Design review of a minibinder against a putative secreted protein from Streptomyces

The target was a putative secreted protein from an unclassified Streptomyces.

Target sequence: MAFSLVAAMSLAVASCGGGGDGDSGKESTSSSPAATREDRPSSPAAQPSSEESGDAVLAEVKGGQELDLKITSAQRDAAGFVTVSGTVTNGSGNAWTAADWRGDERELRDNGGSIAGASLVDGGAKKRYLVLRDTQGRCLCTRFVGGVNPGATTDWFAQFPAPPASTKKVTFQVGSMPPAEIPLSEAQ

Starting binder sequence: EEFNEIFAYIDKNGNLWLGVGDDDTYEMYFFEIETAEEAVALYDDIIANPEKYPELEDIKSLKALR

Folding the sequences together gives this model.
């Protein structure tokens, strides 16, 4: 089975569709009759189902800037991580950029406007679990691109190394928010 | 109150690594682990058995925990 790249197929013949080469401003006349444009995109319901917003709340804390942080899931997964998920609501009249939620880790400084500064604390064992990161210094966590508008609610997640199975609850910390105690669920 | 800070890295192949380092010197050592749960066990072994990890002997943050 040769991996010969016989890419020189006859298809190149039809590549001469230069009719739309003036793309720097004329692209709006695309003849695709938007029958499936964003008009019908995955948003015929337009809004996510409210059922997904109705998940159980493991903890809720309120912070400065009228922030309301809810944690809705904290599960060990099959890969041996804990994924913590929840929402944040900006109850203020100003956009919130999450500037202080990135934390102070030098390695994660390029994760501006993210939840990279979150941690899980096991006070009994004197251990603090920091957000998982890749080798390029990117967190495995949510970045709030464009911030959170006044009155808006945004989902977030962060992944952490799993504490030992004997650790049944931890304290979640991020930025200047009050600490939130949450149980850890087993996968299954 | 000093907390042991546990952090792990994922590489491009999905492999996990425990990072052990000293904030003052920026020295970082990486130990491949098979599961994230092993990170805590490996860290505890490093603290309890310093002779098994001679490359870490001079890391100040570990000395404070011993």
């Amino acid at each position: 089975m040769a991996f010969s790249l016989v890419a020189a197929m006859s298809l190149a013949v039809a590549s001469c569709g230069g009719g739309g080469d003036g793309d720097s401003g004329k692209e709006s006349t695309s003849s695709s009759p938007a029958a499936t444009r964003e008009d019908r995109p995955s948003s015929p319901a337009a809004q996510p189902s409210s059922e997904e917003s109705g998940d159980a709340v493991l903890a809720e804390v309120k912070g400065g800037q009228e922030l309301d942080l809810k944690i809705t899931s904290a599960q060990r997964d099959a890969a041996g991580f804990v994924t913590v998920s929840g929402t944040v609501t900006n109850g203020s009249g100003n956009a919130w950029t999450a500037a202080d939620w990135r934390g102070d880790e030098r390695e994660l400084r390029d994760n501006g406007g993210s939840i990279a500064g979150a941690s899980l604390v096991d006070g009994g064992a004197k251990k603090r679990y920091l957000v998982l990161r890749d080798t390029q210094g990117r967190c495995l966590c949510t970045r709030f691109v464009g911030g959170v508008n006044p009155g808006a609610t945004t989902d977030w997640f962060a992944q952490f190394p799993a504490p030992p199975a004997s650790t049944k609850k931890v304290t979640f910390q991020v930025g200047s928010m009050p600490p939130a105690e949450i149980p850890l669920s087993e996968a299954q | 109150e000093e907390f042991n800070e546990i952090f792990a890295y994922i590489d491009k192949n999905g492999n996990l690594w425990l990072g052990v380092g000293d904030d003052d010197t920026y020295e970082m050592y990486f130990f491949e682990i098979e599961t994230a749960e092993e990170a805590v066990a490996l860290y505890d072994d490093i603290i309890a058995n310093p002779e098994k990890y001679p490359e870490l002997e001079d890391i100040k943050s570990l000395k404070a925990l011993r």

All structures and binding effects described here were computed rather than measured, and may be mistaken.

Mutant 1. Glu5Trp changed a residue in the binder's first strand that lay against target Arg128 and Leu130. Predicted affinity decreased sharply relative to the starting sequence, which remained the working design. The mutant could not be placed on the target with confidence, so its contacts were unknown. The indole may have been too bulky for the site, and the edit also removed a negative charge beside an arginine.

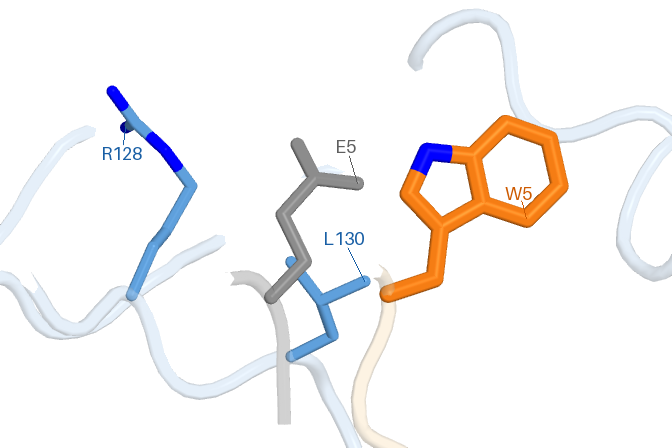
Glu5Trp laid onto the earlier design's pose beside target Arg128 and Leu130, with the old side chain gray, the new one orange and target residues blue. The close-ups each come from a single predicted structure, whose polar contacts are dashed; a bond that most other predictions lack is treated as absent in the text.

Mutant 2. Phe7Leu replaced a first-strand ring that touched target Leu130 and Arg133. Modelled binding rose, and the mutant became the working design. Leucine kept both partners. Elsewhere, binder Glu5 gained a salt bridge to target Arg128, and binder Ile6 and Ala8 reached target Lys127 and Pro161 respectively, although binder Ile10 lost target Phe81 and Leu132. A smaller hydrophobic side chain probably let the strand settle more comfortably.

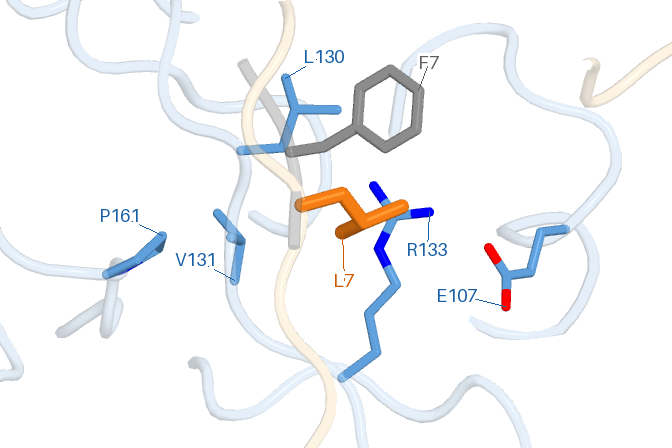
Phe7Leu with target Glu107, Leu130, Val131, Arg133 and Pro161.

Mutant 3. Ala8Ile enlarged the next binder residue, which touched target Pro161 and shared a backbone hydrogen bond with target Arg133. For this mutant, predicted affinity rose, and the edit was carried forward. Isoleucine preserved both interactions, while binder Ile6 reached target Pro161 and binder Ile10 recovered target Phe81 and Leu132. The branched side chain, well suited to a strand, likely filled out this hydrophobic patch better than a methyl group.

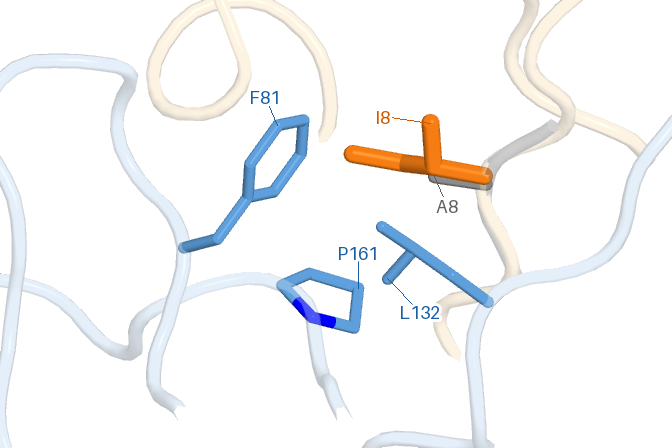
Ala8Ile with target Phe81, Leu132 and Pro161.

Mutant 4. Asp44Tyr replaced an acid in the binder's first helix that formed a salt bridge with target Lys127. Computed affinity decreased greatly relative to the working design, and Asp44 stayed. No reliable bound arrangement emerged. Losing the charge pair was a plausible cause, though it could not be separated from the cost of adding a large ring.

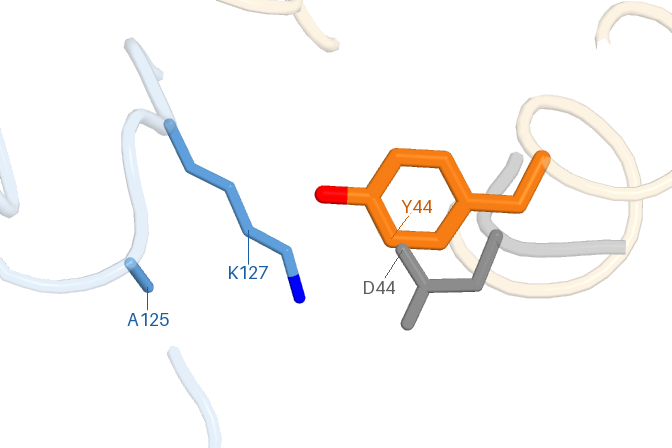
Asp44Tyr with target Ala125 and Lys127.

Mutant 5. Leu7Gln put a polar amide where the binder's leucine rested on target Leu130 and Arg133. Binding dropped in the prediction, and leucine was retained. Glutamine still touched Leu130 but no longer Arg133, and binder Ile10 lost target Phe81. The site appeared to prefer a nonpolar group, which can lie along the hydrocarbon stem of an arginine without the cost of stripping water from an amide.

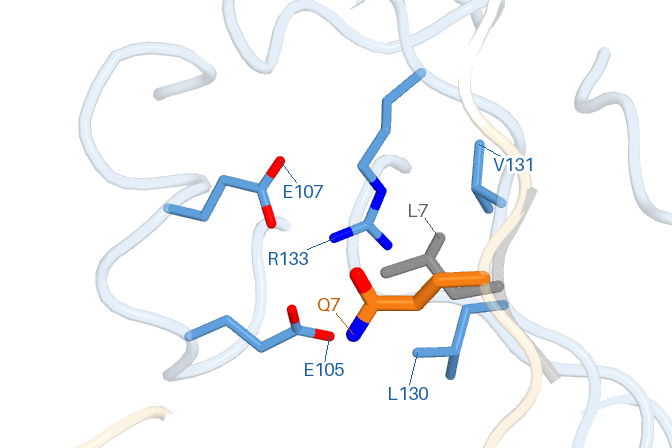
Leu7Gln with target Glu105, Glu107, Leu130, Val131 and Arg133.

Mutant 6. Ala36Leu lengthened a first-helix side chain that sat against target Gly80 and Phe81. Expected affinity fell far below that of the working design, and the edit was discarded. The binder's position was too uncertain to assign contacts. An alanine facing a glycine allows two backbones to approach closely, and leucine probably needed more room than was available.

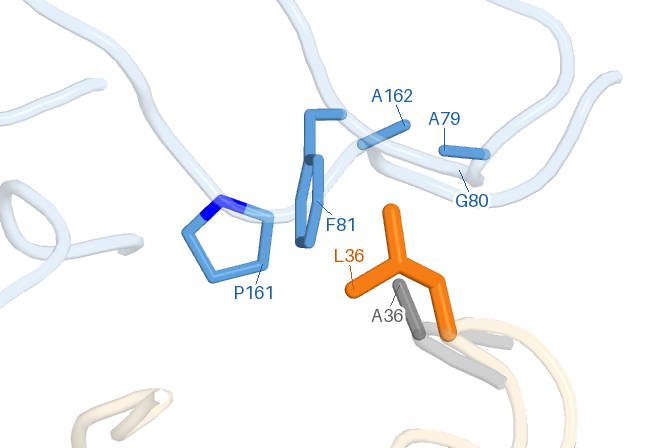
Ala36Leu laid onto the earlier design's pose, near target Gly80, Phe81 and Pro161.

Mutant 7. Ile6Tyr altered a first-strand residue whose side chain met target Tyr129 and Pro161 and whose backbone paired with target Arg128 and Leu130. Predicted affinity decreased, leaving the working design unchanged. The backbone hydrogen bonds survived, but the ring lay against target Lys127 and Tyr129 and missed Pro161. Binder Val40 lost target Lys127, and binder Ile10 lost target Phe81, suggesting that the ring disturbed the surrounding packing.

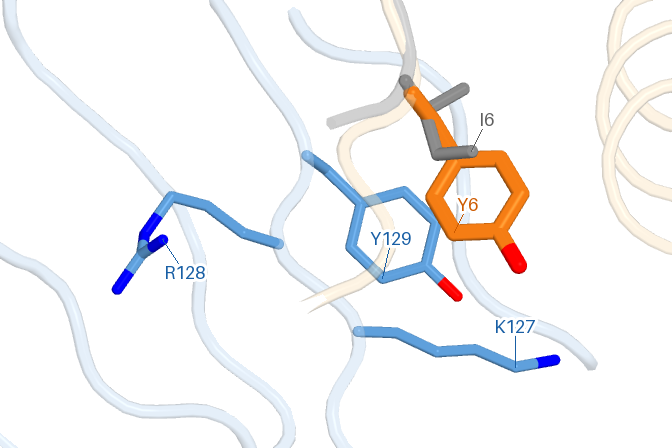
Ile6Tyr with target Lys127, Arg128 and Tyr129, the old binder laid onto the new pose.

Mutant 8. Asp23Arg reversed the charge of a binder loop residue close to the target's acidic Glu105 and Glu107. The aspartate touched target Glu105 and Arg106 and made hydrogen bonds with Arg106 and the backbone of Glu107. Modelled binding held roughly steady, and the edit was not adopted. Arginine formed a salt bridge with Glu105, but the hydrogen bonds disappeared and binder Ile10 lost target Phe81. The better charge match may have been offset by these losses.

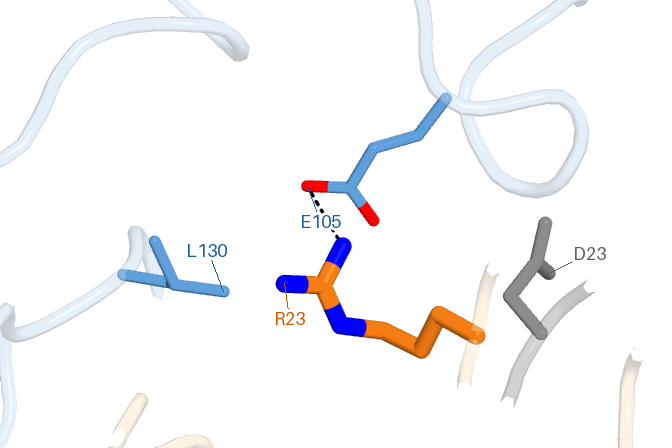
Asp23Arg with target Glu105 and Leu130, the old binder laid onto the new pose.

Mutant 9. Ile8Tyr introduced a ring where the binder's first strand touched target Pro161 and paired with the backbone of target Arg133. For this mutant, predicted affinity fell steeply, so Ile8 stayed. The prediction gave no trustworthy complex to inspect. Since isoleucine had improved on alanine, the site seemed to welcome some hydrophobic bulk but not a long, rigid ring with a polar tip.

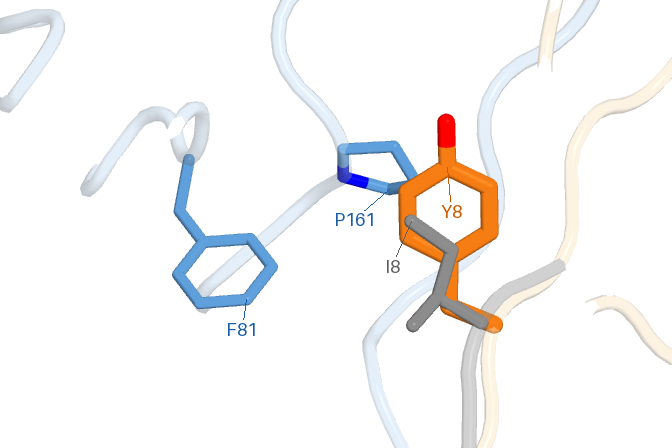
Ile8Tyr laid onto the earlier design's pose, beside target Phe81 and Pro161.

Mutant 10. Val40Tyr changed a first-helix residue nestled against target Lys127, Tyr129 and Pro164. Computed affinity decreased markedly, and valine was kept. The tyrosine touched target Tyr129, Ala162, Pro163 and Pro164 and hydrogen-bonded to the Ala162 backbone. However, the binder shifted, separating its Phe3 from target Arg128 and its Leu7 from target Arg133. The ring apparently made its local contacts at the expense of the first strand's fit.

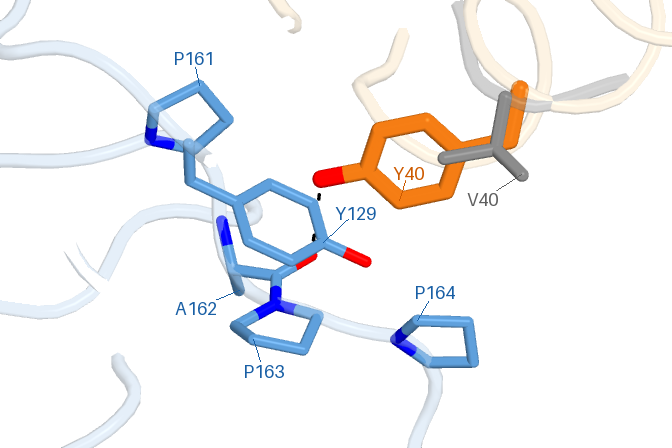
Val40Tyr with target Tyr129 and Pro161 through Pro164, the old binder laid onto the new pose.

Mutant 11. Leu7Trp placed the largest aromatic side chain at the binder's contact with target Leu130 and Arg133. Binding was predicted to drop substantially, and the working design stood. Tryptophan retained only Leu130, and the binder moved. Its Phe3, Glu5 and Ile6 lost packing against target Arg128, Leu130 and Pro161 respectively. Excess bulk at one position had probably unseated much of the strand.

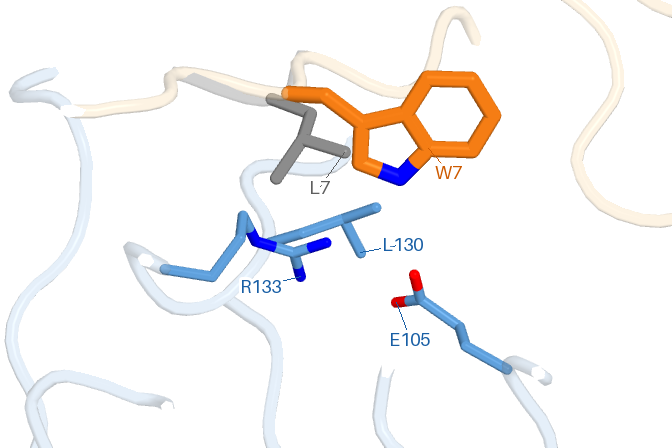
Leu7Trp with target Glu105, Leu130 and Arg133, the old binder laid onto the new pose.

Mutant 12. Leu16Phe changed a residue in the binder's second strand that leaned on target Phe81. Expected affinity stayed about level with the working design, which kept its leucine. The new ring also met Phe81, while the binder shifted and its Ile10 traded target Phe81 and Leu132 for target Asp134. Either hydrophobic side chain seemed adequate, with no evident benefit from pairing aromatic rings.

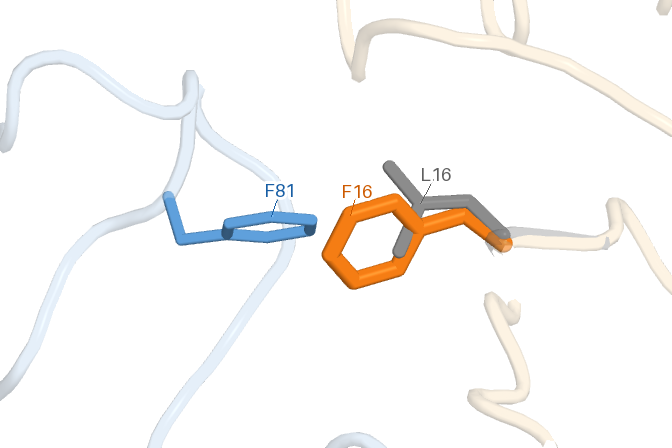
Leu16Phe with target Phe81, the old binder laid onto the new pose.

Mutant 13. Asn4Glu added a negative charge at the start of the binder's first strand. The asparagine paired through its backbone with target Lys126 and Arg128, and its side chain hydrogen-bonded to the Lys126 backbone. Predicted affinity increased, and the edit joined the working design. The binder shifted but kept the backbone pairing, and glutamate lay against target Lys127 and formed a salt bridge with it. That charge pair likely outweighed the lost side-chain hydrogen bond.

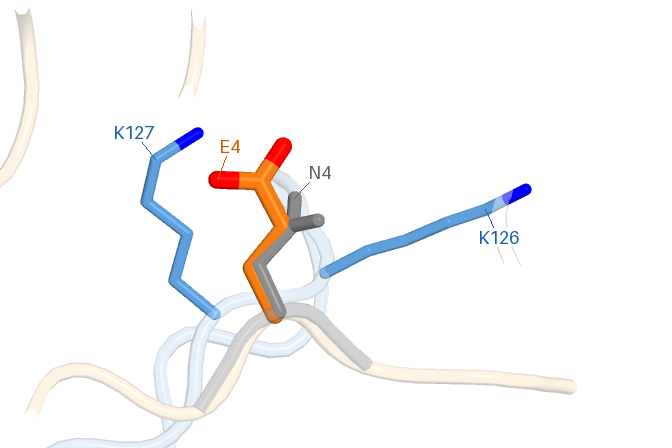
Asn4Glu with target Lys126 and Lys127, the old binder laid onto the new pose.

Mutant 14. Ile10Asn made a first-strand residue polar where it had touched target Phe81 and Leu132 and bonded to the backbone of target Arg133. Modelled binding dropped sharply, and the edit was set aside. Asparagine made backbone hydrogen bonds with target Arg133 and Thr135 but gave up the hydrophobic contacts, and binder Val40 lost target Tyr129 and Pro164. Additional backbone pairing apparently could not replace the nonpolar packing.

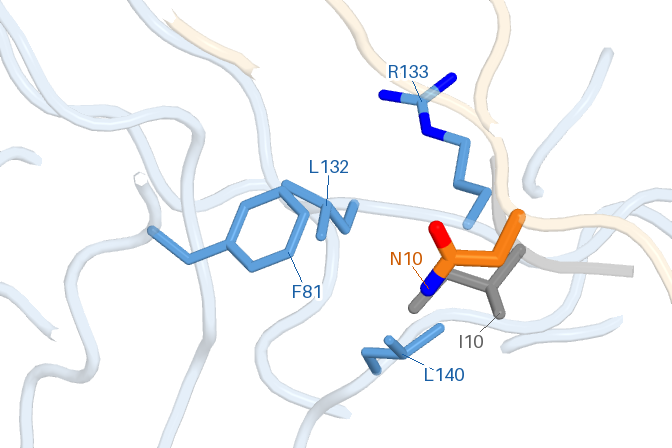
Ile10Asn with target Phe81, Leu132, Arg133 and Leu140.

Mutant 15. Ile8Val removed one carbon from a binder residue that by then touched target Phe81, Leu132 and Pro161 and still paired with target Arg133. Predicted affinity fell, and isoleucine remained. Valine kept only Pro161. The binder shifted and gained contacts elsewhere, including its Ile10 with target Leu140, but its Glu5 lost the salt bridge to target Arg128 and its Asp23 lost a hydrogen bond to target Arg106. Like alanine, valine was probably too small to span the patch.

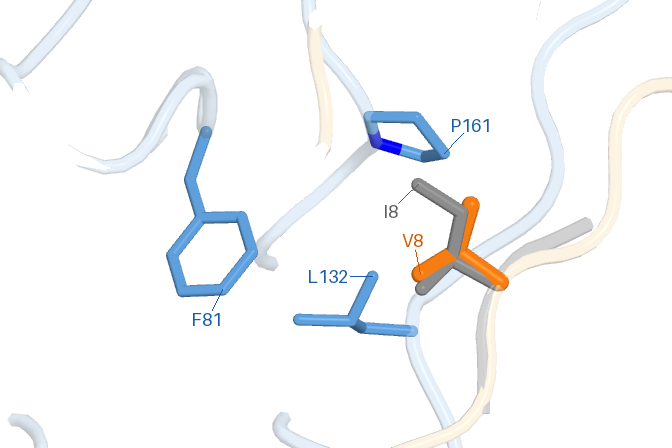
Ile8Val with target Phe81, Leu132 and Pro161.

Mutant 16. Leu7Tyr set a phenol where the binder's leucine met target Leu130 and Arg133. Computed affinity decreased by a wide margin, and the edit was not kept. Tyrosine touched Leu130 alone. As the binder moved, its Ile6 reached target Lys127, but its Glu4 lost the salt bridge to that lysine and its Asp23 lost a hydrogen bond to target Arg106. Together with phenylalanine and tryptophan, this suggested that rings fitted here less well than leucine.

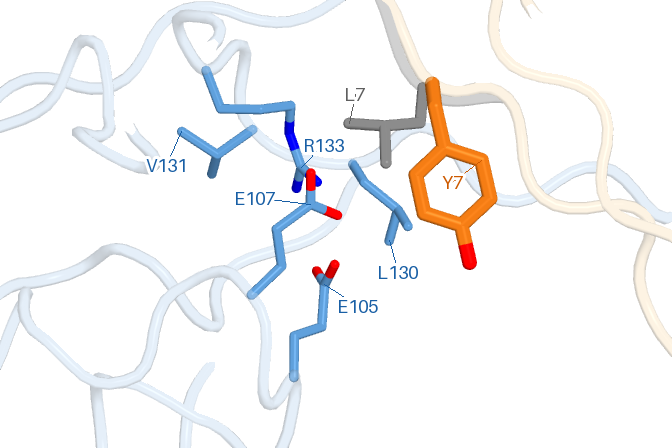
Leu7Tyr with target Glu105, Glu107, Leu130, Val131 and Arg133.

Mutant 17. Glu4Tyr replaced the first-strand acid that formed a salt bridge with target Lys127 and backbone hydrogen bonds with target Lys126 and Arg128. Binding dropped in the model, and glutamate stayed. Tyrosine preserved the backbone pairing and rested on Lys126, while binder Ile6 picked up Lys127. The salt bridge was gone, supporting the inference that charge gave glutamate its advantage over both neutral residues.

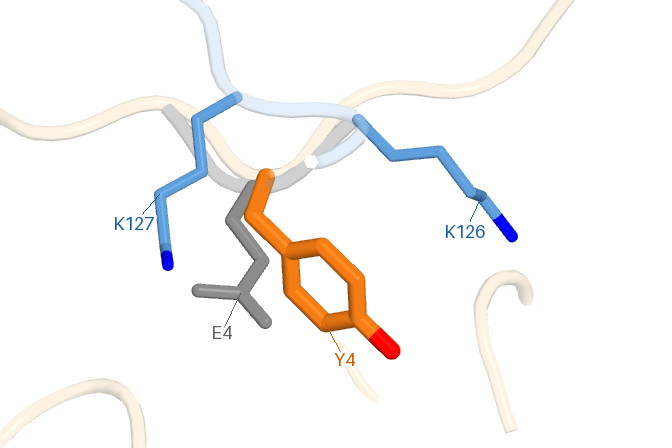
Glu4Tyr with target Lys126 and Lys127.

The best design overall was mutant 13, which carried Asn4Glu/Phe7Leu/Ala8Ile. It was predicted to bind far better than the starting design, and its interface was modelled with confidence.

Final binder sequence: EEFEEILIYIDKNGNLWLGVGDDDTYEMYFFEIETAEEAVALYDDIIANPEKYPELEDIKSLKALR

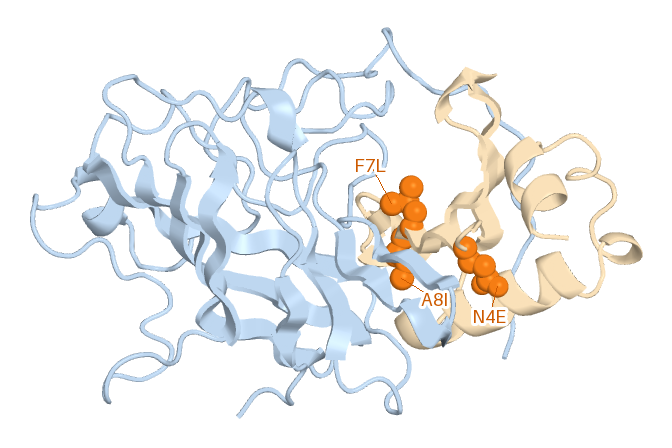
The whole final complex, with the target pale blue, the binder pale orange and the side chains that differ from the start as orange spheres.

The predictions favored a binder whose first strand paired, backbone to backbone, with the target between Lys126 and Arg133 and carried medium-sized aliphatic side chains. Binder Ile6 met target Tyr129 and Pro161, binder Leu7 met target Leu130 and Arg133, and binder Ile8 and Ile10 covered the patch around target Phe81 and Leu132. On the binder's helix, the predictions preferred compact residues, with Ala36 against target Gly80 and Phe81, and Val40 against target Lys127, Tyr129 and Pro164. They also favored acids facing the target's basic stretch, with binder Glu4 and Asp44 at target Lys127 and binder Glu5 at target Arg128. Binder position 16 accepted leucine or phenylalanine, and position 23 aspartate or arginine, with little predicted difference.

The predictions argued against aromatic side chains at binder positions 4 through 8, 40 and 44, leucine at 36, polar amides at 7 and 10, and shrinking the isoleucine at 8. Matching size and charge while keeping the strand seated appeared to matter more than adding bulk.